Q: The target is a SCO1-SenC family protein from Xanthomonadaceae.

Target sequence: MARGMDFYLYDTEGTPRPLRSFRGKALVLFFGFTHCPDVCPTTLARAAQVKRKLGADAAKVQFAFATLDPQRDKPNVLRTYVKAFDPDFIGLTGSEGDIRVAAGNLKVSYAKVPMGPTYTIDHSTRSFLFDRDGQLRVGLAHEQTVDSVVHDIRQVL

Starting minibinder: SRKKKIIKEMKKLLKEMQKIAKKNPGLKKEVKNKVILLEFVEEGKVYDPEAFLEFFKNYLKEIKALQ

Predicted starting complex, target first:
């Protein structure tokens, strides 16, 4: 991933959370949505297990879930969803435009797909690992094991 | 236990979601998400089962409004 991969989003309390606001901690960022059938809950459950296995090192890492679906993932819904996996996980949101820019900067593709009275979103499944200085160090594949993700995180602490 | 009571209620809500999804096939994948979440609660893979119960309640309200 090239230098200058950046984003500007808001947490579920409306506080701006640009990439620079995470300086001092590694950041694990995943783009998804709460209506996602499988990949998103599986990724968040893996993240919770990774955090637990990090032990004391967990204090050096922020896990964040950025919604691709601000229309349905309103702040209270998004907050409830992410914190159900772990109390320290944060949800990130913004306008449709904010999300398009953030996803575009990180080369996350996504598209709404109609599903009768509702829709789904096809999207990239990779998580992003930024180091404490905000440098994107590696993409974390959906298929990686808990131990493999812990290893990658510890390389950038 | 509180967790056992939560799981029992989540299963009840899931049955209601599945009934709606039979009449609205486009919802079947979303309801699969709720099956997976329930499994994570049963397996102890989540921090706050009560938050997932709240999520289930809110989701059921949402899809009832689509009917």
């Amino acid at each position: 991933m090239a230098r200058g991969m950046d984003f500007y989003l808001y947490d579920t309390e409306g506080t701006p959370r640009p990439l620079r606001s995470f300086r001092g901690k590694a950041l694990v960022l995943f783009f998804g949505f709460t209506h996602c059938p499988d990949v998103c809950p599986t990724t968040l459950a893996r993240a919770a297990q990774v955090k637990r296995k990090l032990g004391a090192d967990a204090a050096k890492v922020q896990f964040a879930f950025a919604t691709l679906d601000p229309q349905r993932d309103k702040p209270n819904v998004l907050r409830t969803y992410v914190k159900a996996f772990d109390p320290d996980f944060i949800g990130l949101t913004g306008s449709e435009g904010d999300i398009r820019v953030a996803a575009g900067n990180l080369k996350v593709s996504y598209a709404k797909v109609p599903m009768g009275p509702t829709y789904t979103i096809d999207h990239s499944t990779r998580s992003f690992l930024f180091d404490r200085d905000g440098q994107l160090r590696v993409g974390l594949a959906h298929e990686q094991t808990v131990d493999s993700v812990v290893h990658d995180i510890r390389q950038v602490l | 236990s509180r967790k056992k009571k939560i799981i029992k209620e989540m299963k009840k809500l899931l049955k209601e979601m599945q009934k709606i999804a039979k009449k609205n096939p486009g919802l079947k994948k979303e309801v699969k998400n709720k099956v997976i979440l329930l499994e994570f609660v049963e397996e102890g893979k989540v921090y706050d089962p009560e938050a997932f119960l709240e999520f289930f309640k809110n989701y059921l309200k949402e899809i009832k409004a689509l009917q």

A: All structures and binding effects here are model predictions, so experiments might show something different.

Q: What does E62A do in the binder's third helix?

A: It is predicted to be damaging. Glu62 hydrogen-bonds to the target's His35, whereas alanine has no polar side chain and keeps no lasting contact. Losing that bond probably explains the result. The starting design remains the current lead.

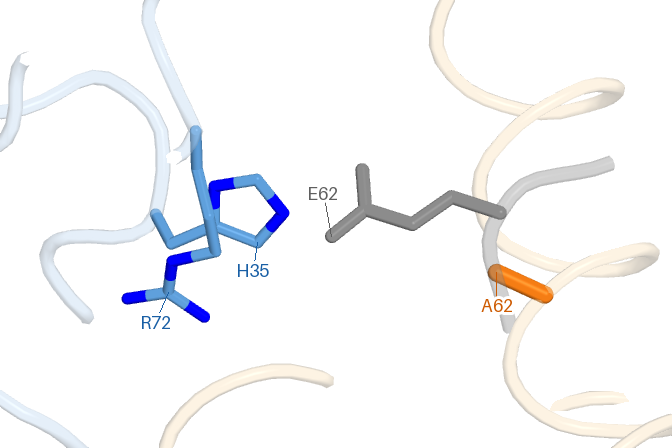
E62A near target His35 and Arg72, with the old side chain gray, the new one orange and target residues blue. These views use one predicted model apiece and draw its polar contacts as dashes; only those that persist from model to model count as bonds in the text.

Q: And I36L, in the second helix?

A: It is predicted to be tolerated, without a gain, and is not kept. Ile36 rests against the target's Asp38 and Pro41. Leucine, equally large but branched differently, holds only Pro41, which appears to suffice.

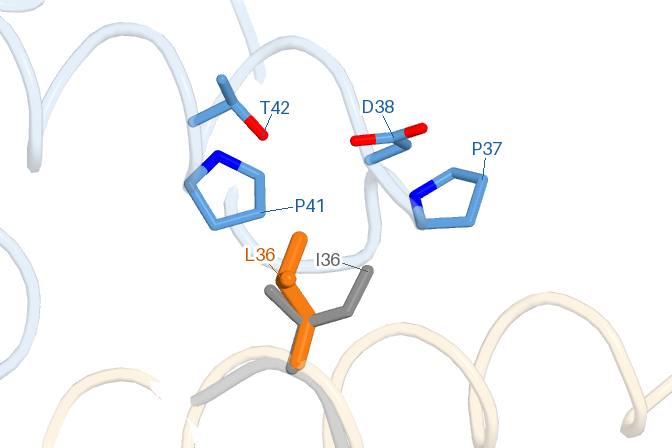
I36L beside target Pro37, Asp38, Pro41 and Thr42.

Q: What about Y47F, in the loop after that helix?

A: The mutation is predicted to be harmless, and the current lead stands. Phenylalanine loses tyrosine's contact with the target's Asp86 but still meets Pro87. The hydrogen bonds to target Ala84 and Phe85 survive, as they run between backbones and need no hydroxyl.

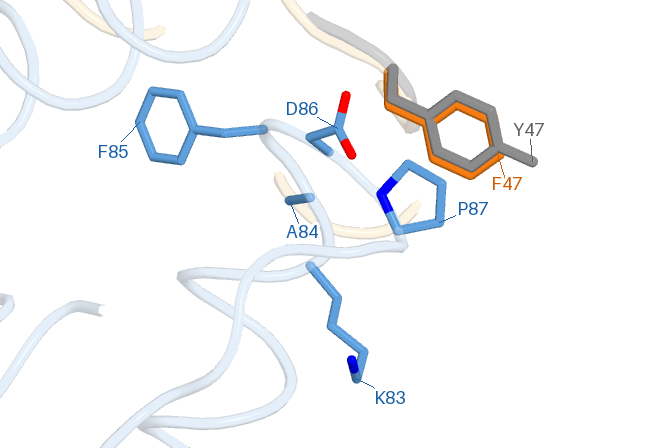
Y47F with target residues Lys83 through Pro87.

Q: How does F52M fare in the third helix?

A: It is predicted to stabilize the complex, and this variant becomes the current lead. Phe52 touches the target's Ala84 and Phe85; methionine touches only Phe85, while the binder's Val46 picks up Ala84. A flexible hydrophobic chain may let the neighboring loop settle more comfortably.

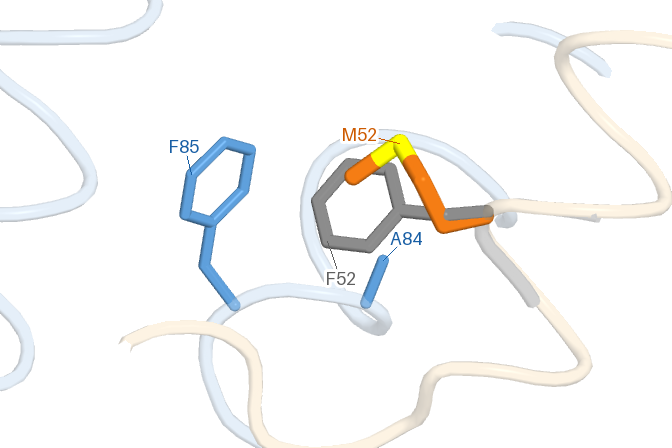
F52M beside target Ala84 and Phe85.

Q: What happens with K29W, in the second helix?

A: The calculation disfavors it. Lys29 lies against the target's Pro37, and tryptophan keeps that contact while adding Met115. The contacts alone don't explain the setback, but touching more of the target is evidently no guarantee of improvement.

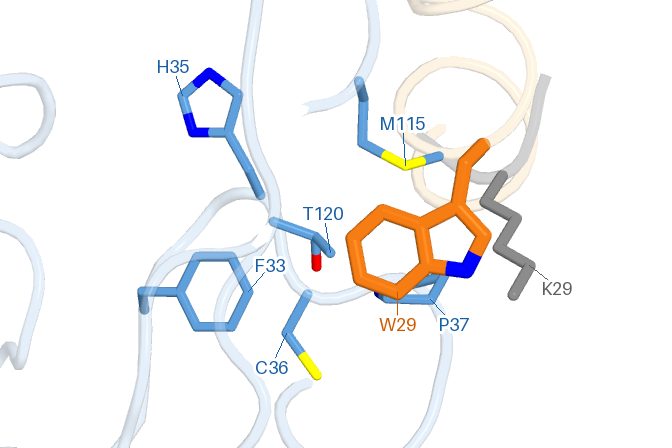
K29W among target residues including His35, Pro37 and Met115.

Q: Suppose I36L returns, together with Y47K?

A: The pair is predicted to be advantageous, and both mutations enter the current lead. Leu36 meets the target's Asp38 and Pro41, where isoleucine in this background meets only Asp38. Lys47 keeps the backbone bond to target Ala84 and adds a salt bridge with Asp86, despite the like charge of target Lys51 nearby. Since I36L was neutral earlier, the bridge is a plausible cause, but no variant isolates Y47K.

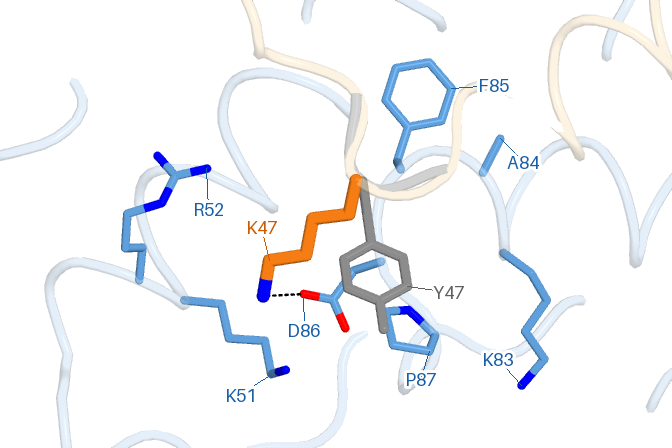
Y47K with target residues including Lys51, Ala84 and Asp86.

Q: Does F40M change anything in the second helix?

A: By the model, this variant is about as likely to bind, so Phe40 stays. The ring covers the target's Pro41, Thr42 and Ala45. Methionine gives up Thr42 but seems long enough to span the other two.

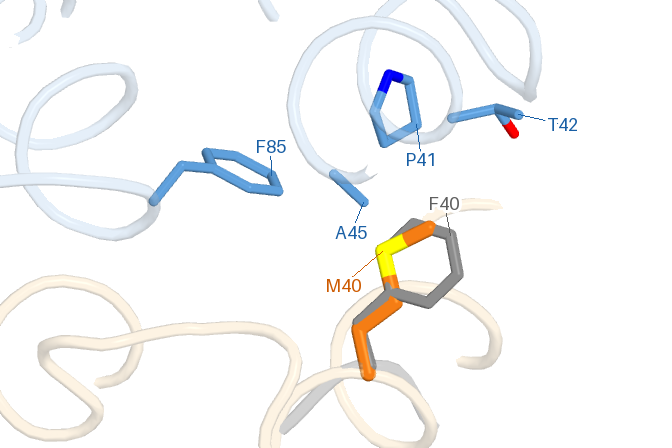
F40M near target Pro41, Thr42, Ala45 and Phe85.

Q: What of L37Q in the second helix with L66V in the third?

A: Together they are predicted to be very harmful. Leu37 sits against the target's Tyr81, which glutamine only grazes, and Val66 loses leucine's faint contact with target Pro117. The bond from binder Glu30 to target Thr118 also disappears, along with some other packing. A polar amide may suit the aromatic surface poorly, though the two mutations cannot be separated.

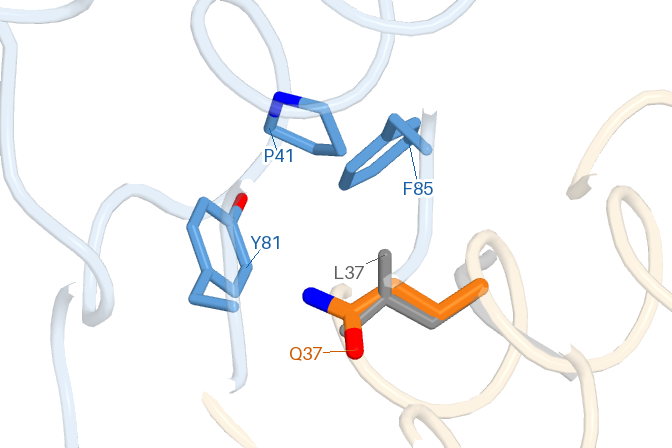
L37Q near target Pro41, Tyr81 and Phe85.

Q: And E30D, in the second helix?

A: It is predicted to destabilize the complex. Glu30 touches the target's His35, forms a salt bridge with Arg72 and hydrogen-bonds to Thr118. Aspartate has the same charge but merely brushes these residues, probably because it is one carbon shorter.

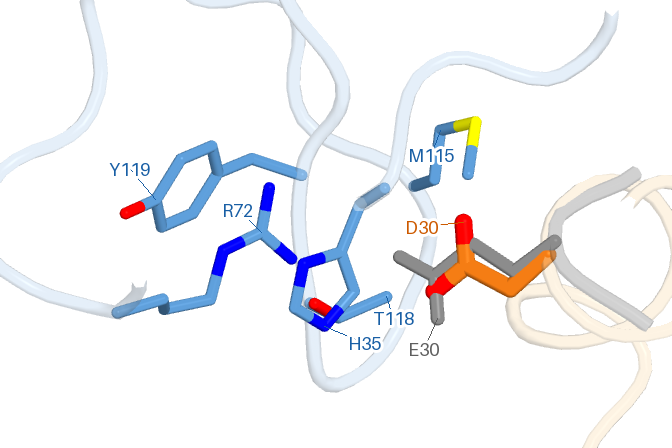
E30D with target His35, Arg72, Met115, Thr118 and Tyr119.

Q: Back at binder position 40, how does F40V do?

A: This variant is less likely to bind, by the model. Of phenylalanine's three target partners, valine retains only Ala45, and binder Asn33 loses its bond to the backbone of target Pro37. Given that methionine is tolerated, reach seems to matter more than aromaticity.

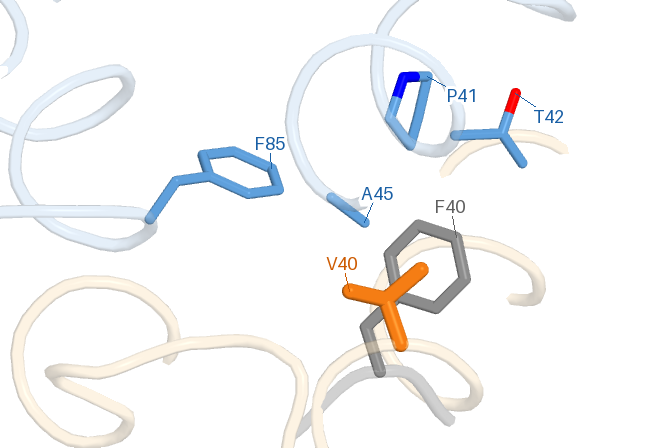
F40V beside target Pro41, Thr42, Ala45 and Phe85.

Q: What if K45W in the loop is combined with M52W?

A: The calculation strongly disfavors the combination. In the current lead, Lys45 skims the target around Gln49, and Met52 nestles against target Ala84 and Phe85. With both tryptophans, the model cannot place the binder reliably. Crowding is possible, but there are no dependable contacts to show it or to single out either mutation.

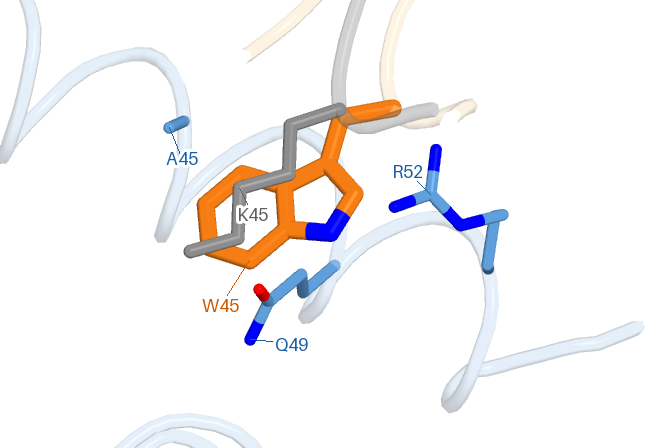
K45W near target Ala45, Gln49 and Arg52.

Q: How about F40L with the loop mutation V46Y?

A: They are predicted to be highly damaging. Leu40 keeps just a glancing contact with target Pro41 from phenylalanine's patch. Tyr46 meets target Ala84 and Phe85 as valine does, but the binder's Asp48 and Met52 each lose packing there. Shorter reach at 40, extra bulk at 46 or both could be responsible.

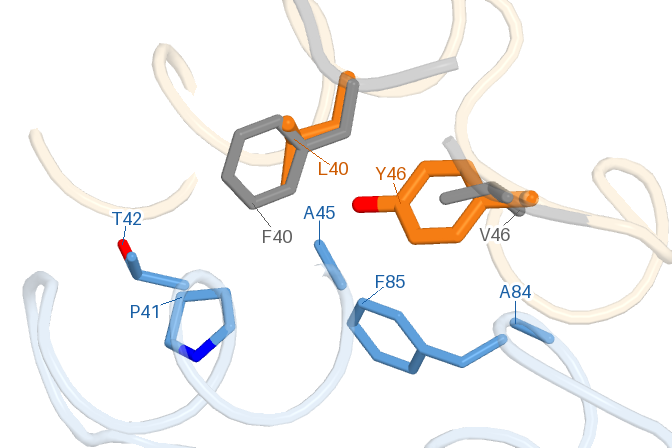
F40L and V46Y with target Pro41, Thr42, Ala45, Ala84 and Phe85.

Q: What does L36P do?

A: It is predicted to destabilize the complex greatly. Proline gives up leucine's contacts with target Asp38 and Pro41, and the binder's Glu30 and Asn33 lose hydrogen bonds to the target. Proline lacks the backbone hydrogen that a helix relies on, so distortion of the second helix could explain the wider losses.

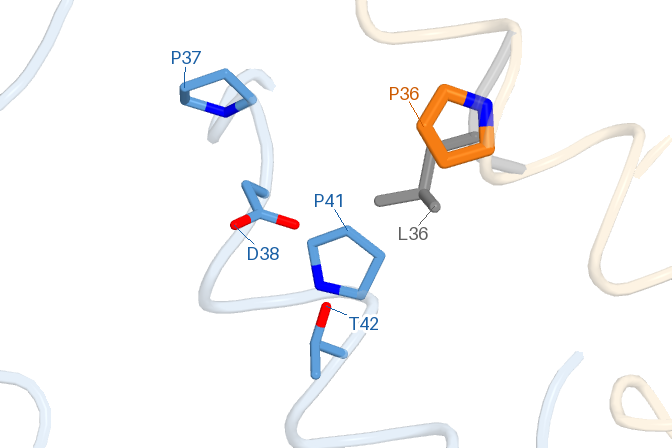
L36P near target Pro37, Asp38, Pro41 and Thr42.

Q: And N33Q, one turn earlier in that helix?

A: It is predicted to be helpful and joins the current lead. Asn33 hydrogen-bonds to the target backbone at Cys36 and Pro37. Glutamine bonds at Thr34 and Cys36 instead, while still lying against Cys36 and Pro37. Its extra carbon may present the amide to this loop at a better angle.

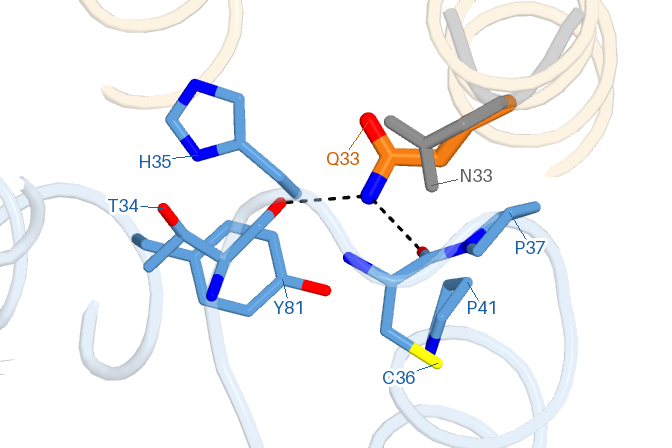
N33Q with target Thr34 through Pro37, Pro41 and Tyr81.

Q: How does F55I fare in the third helix?

A: It is predicted to be tolerated, but brings no advantage and is dropped. Phe55 contacts the target's Thr34 and Tyr81, while isoleucine contacts Thr80 and Tyr81. Other changes may cancel out: binder Gln33 gains a bond to target Tyr81, for example, while binder Val46 loses target Ala84.

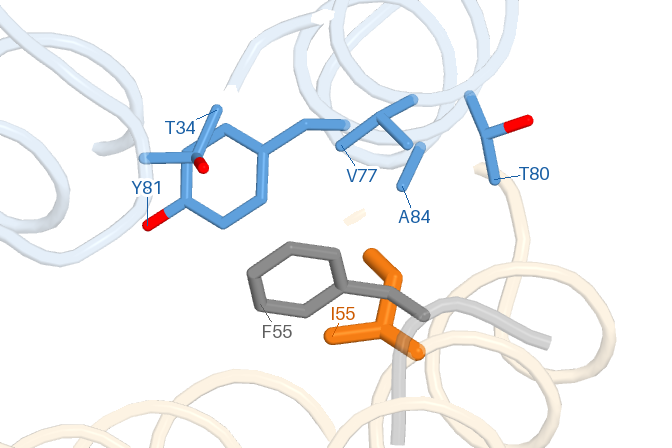
F55I among target Thr34, Val77, Thr80, Tyr81 and Ala84.

Q: What about N24M, in the loop before the second helix?

A: The calculation is indifferent to it, so Asn24 stays. Asparagine hardly reaches the target's Pro117, and methionine makes fuller contact, but this peripheral packing appears to add little.

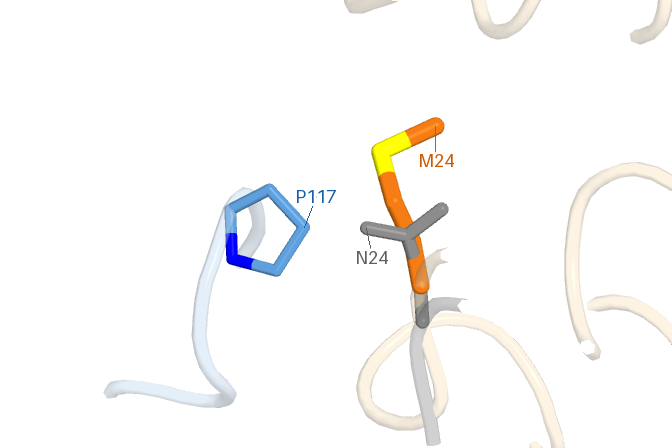
N24M beside target Pro117.

Q: And K47R?

A: It is predicted to be harmless, leaving the current lead unchanged. Arginine shifts some packing from target Pro87 to Phe85, but keeps the salt bridge with Asp86, the backbone bonds to Ala84 and Phe85, and the proximity to Lys51. Either positive side chain seems to serve.

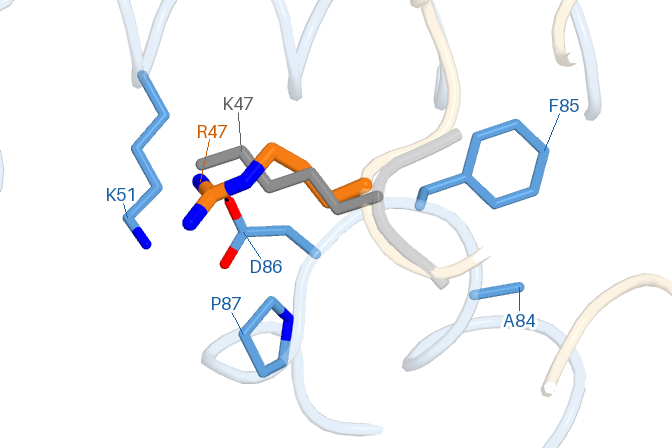
K47R with target Lys51 and Ala84 through Pro87.

Q: Which design comes out best overall?

A: The one carrying N33Q, I36L, Y47K and F52M. By the model, it is far more likely to bind than the starting design, and its interface is predicted with confidence.

Final sequence: SRKKKIIKEMKKLLKEMQKIAKKNPGLKKEVKQKVLLLEFVEEGKVKDPEAMLEFFKNYLKEIKALQ

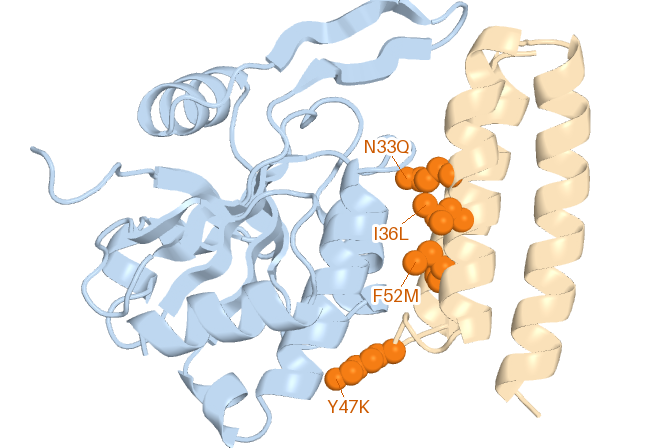
The final complex, with the target pale blue, the binder pale orange and the side chains changed from the start as orange spheres.

Q: What does this target want from a binder?

A: Around the target's Thr34 to Pro37 loop, the predictions favor polar side chains with enough reach: binder Gln33 for the backbone, Glu62 for His35, and Glu30 for nearby Arg72 and Thr118.

Against the target's helices, they favor hydrophobic residues. Binder position 36 takes leucine or isoleucine at Pro41, position 40 takes phenylalanine or methionine across Pro41 and Ala45, and position 55 takes phenylalanine or isoleucine at Tyr81. Methionine is preferred to phenylalanine at 52, beside target Phe85. The binder's loop pairs its backbone with target Ala84 and Phe85, and a positive residue at 47 appears to suit target Asp86.

The predictions argue against shortening the binder's side chains at 30, 40 or 62, placing proline at 36 or putting tryptophan at 29. They also strongly disfavor L37Q with L66V, K45W with M52W, and F40L with V46Y, though those warnings apply to the pairs.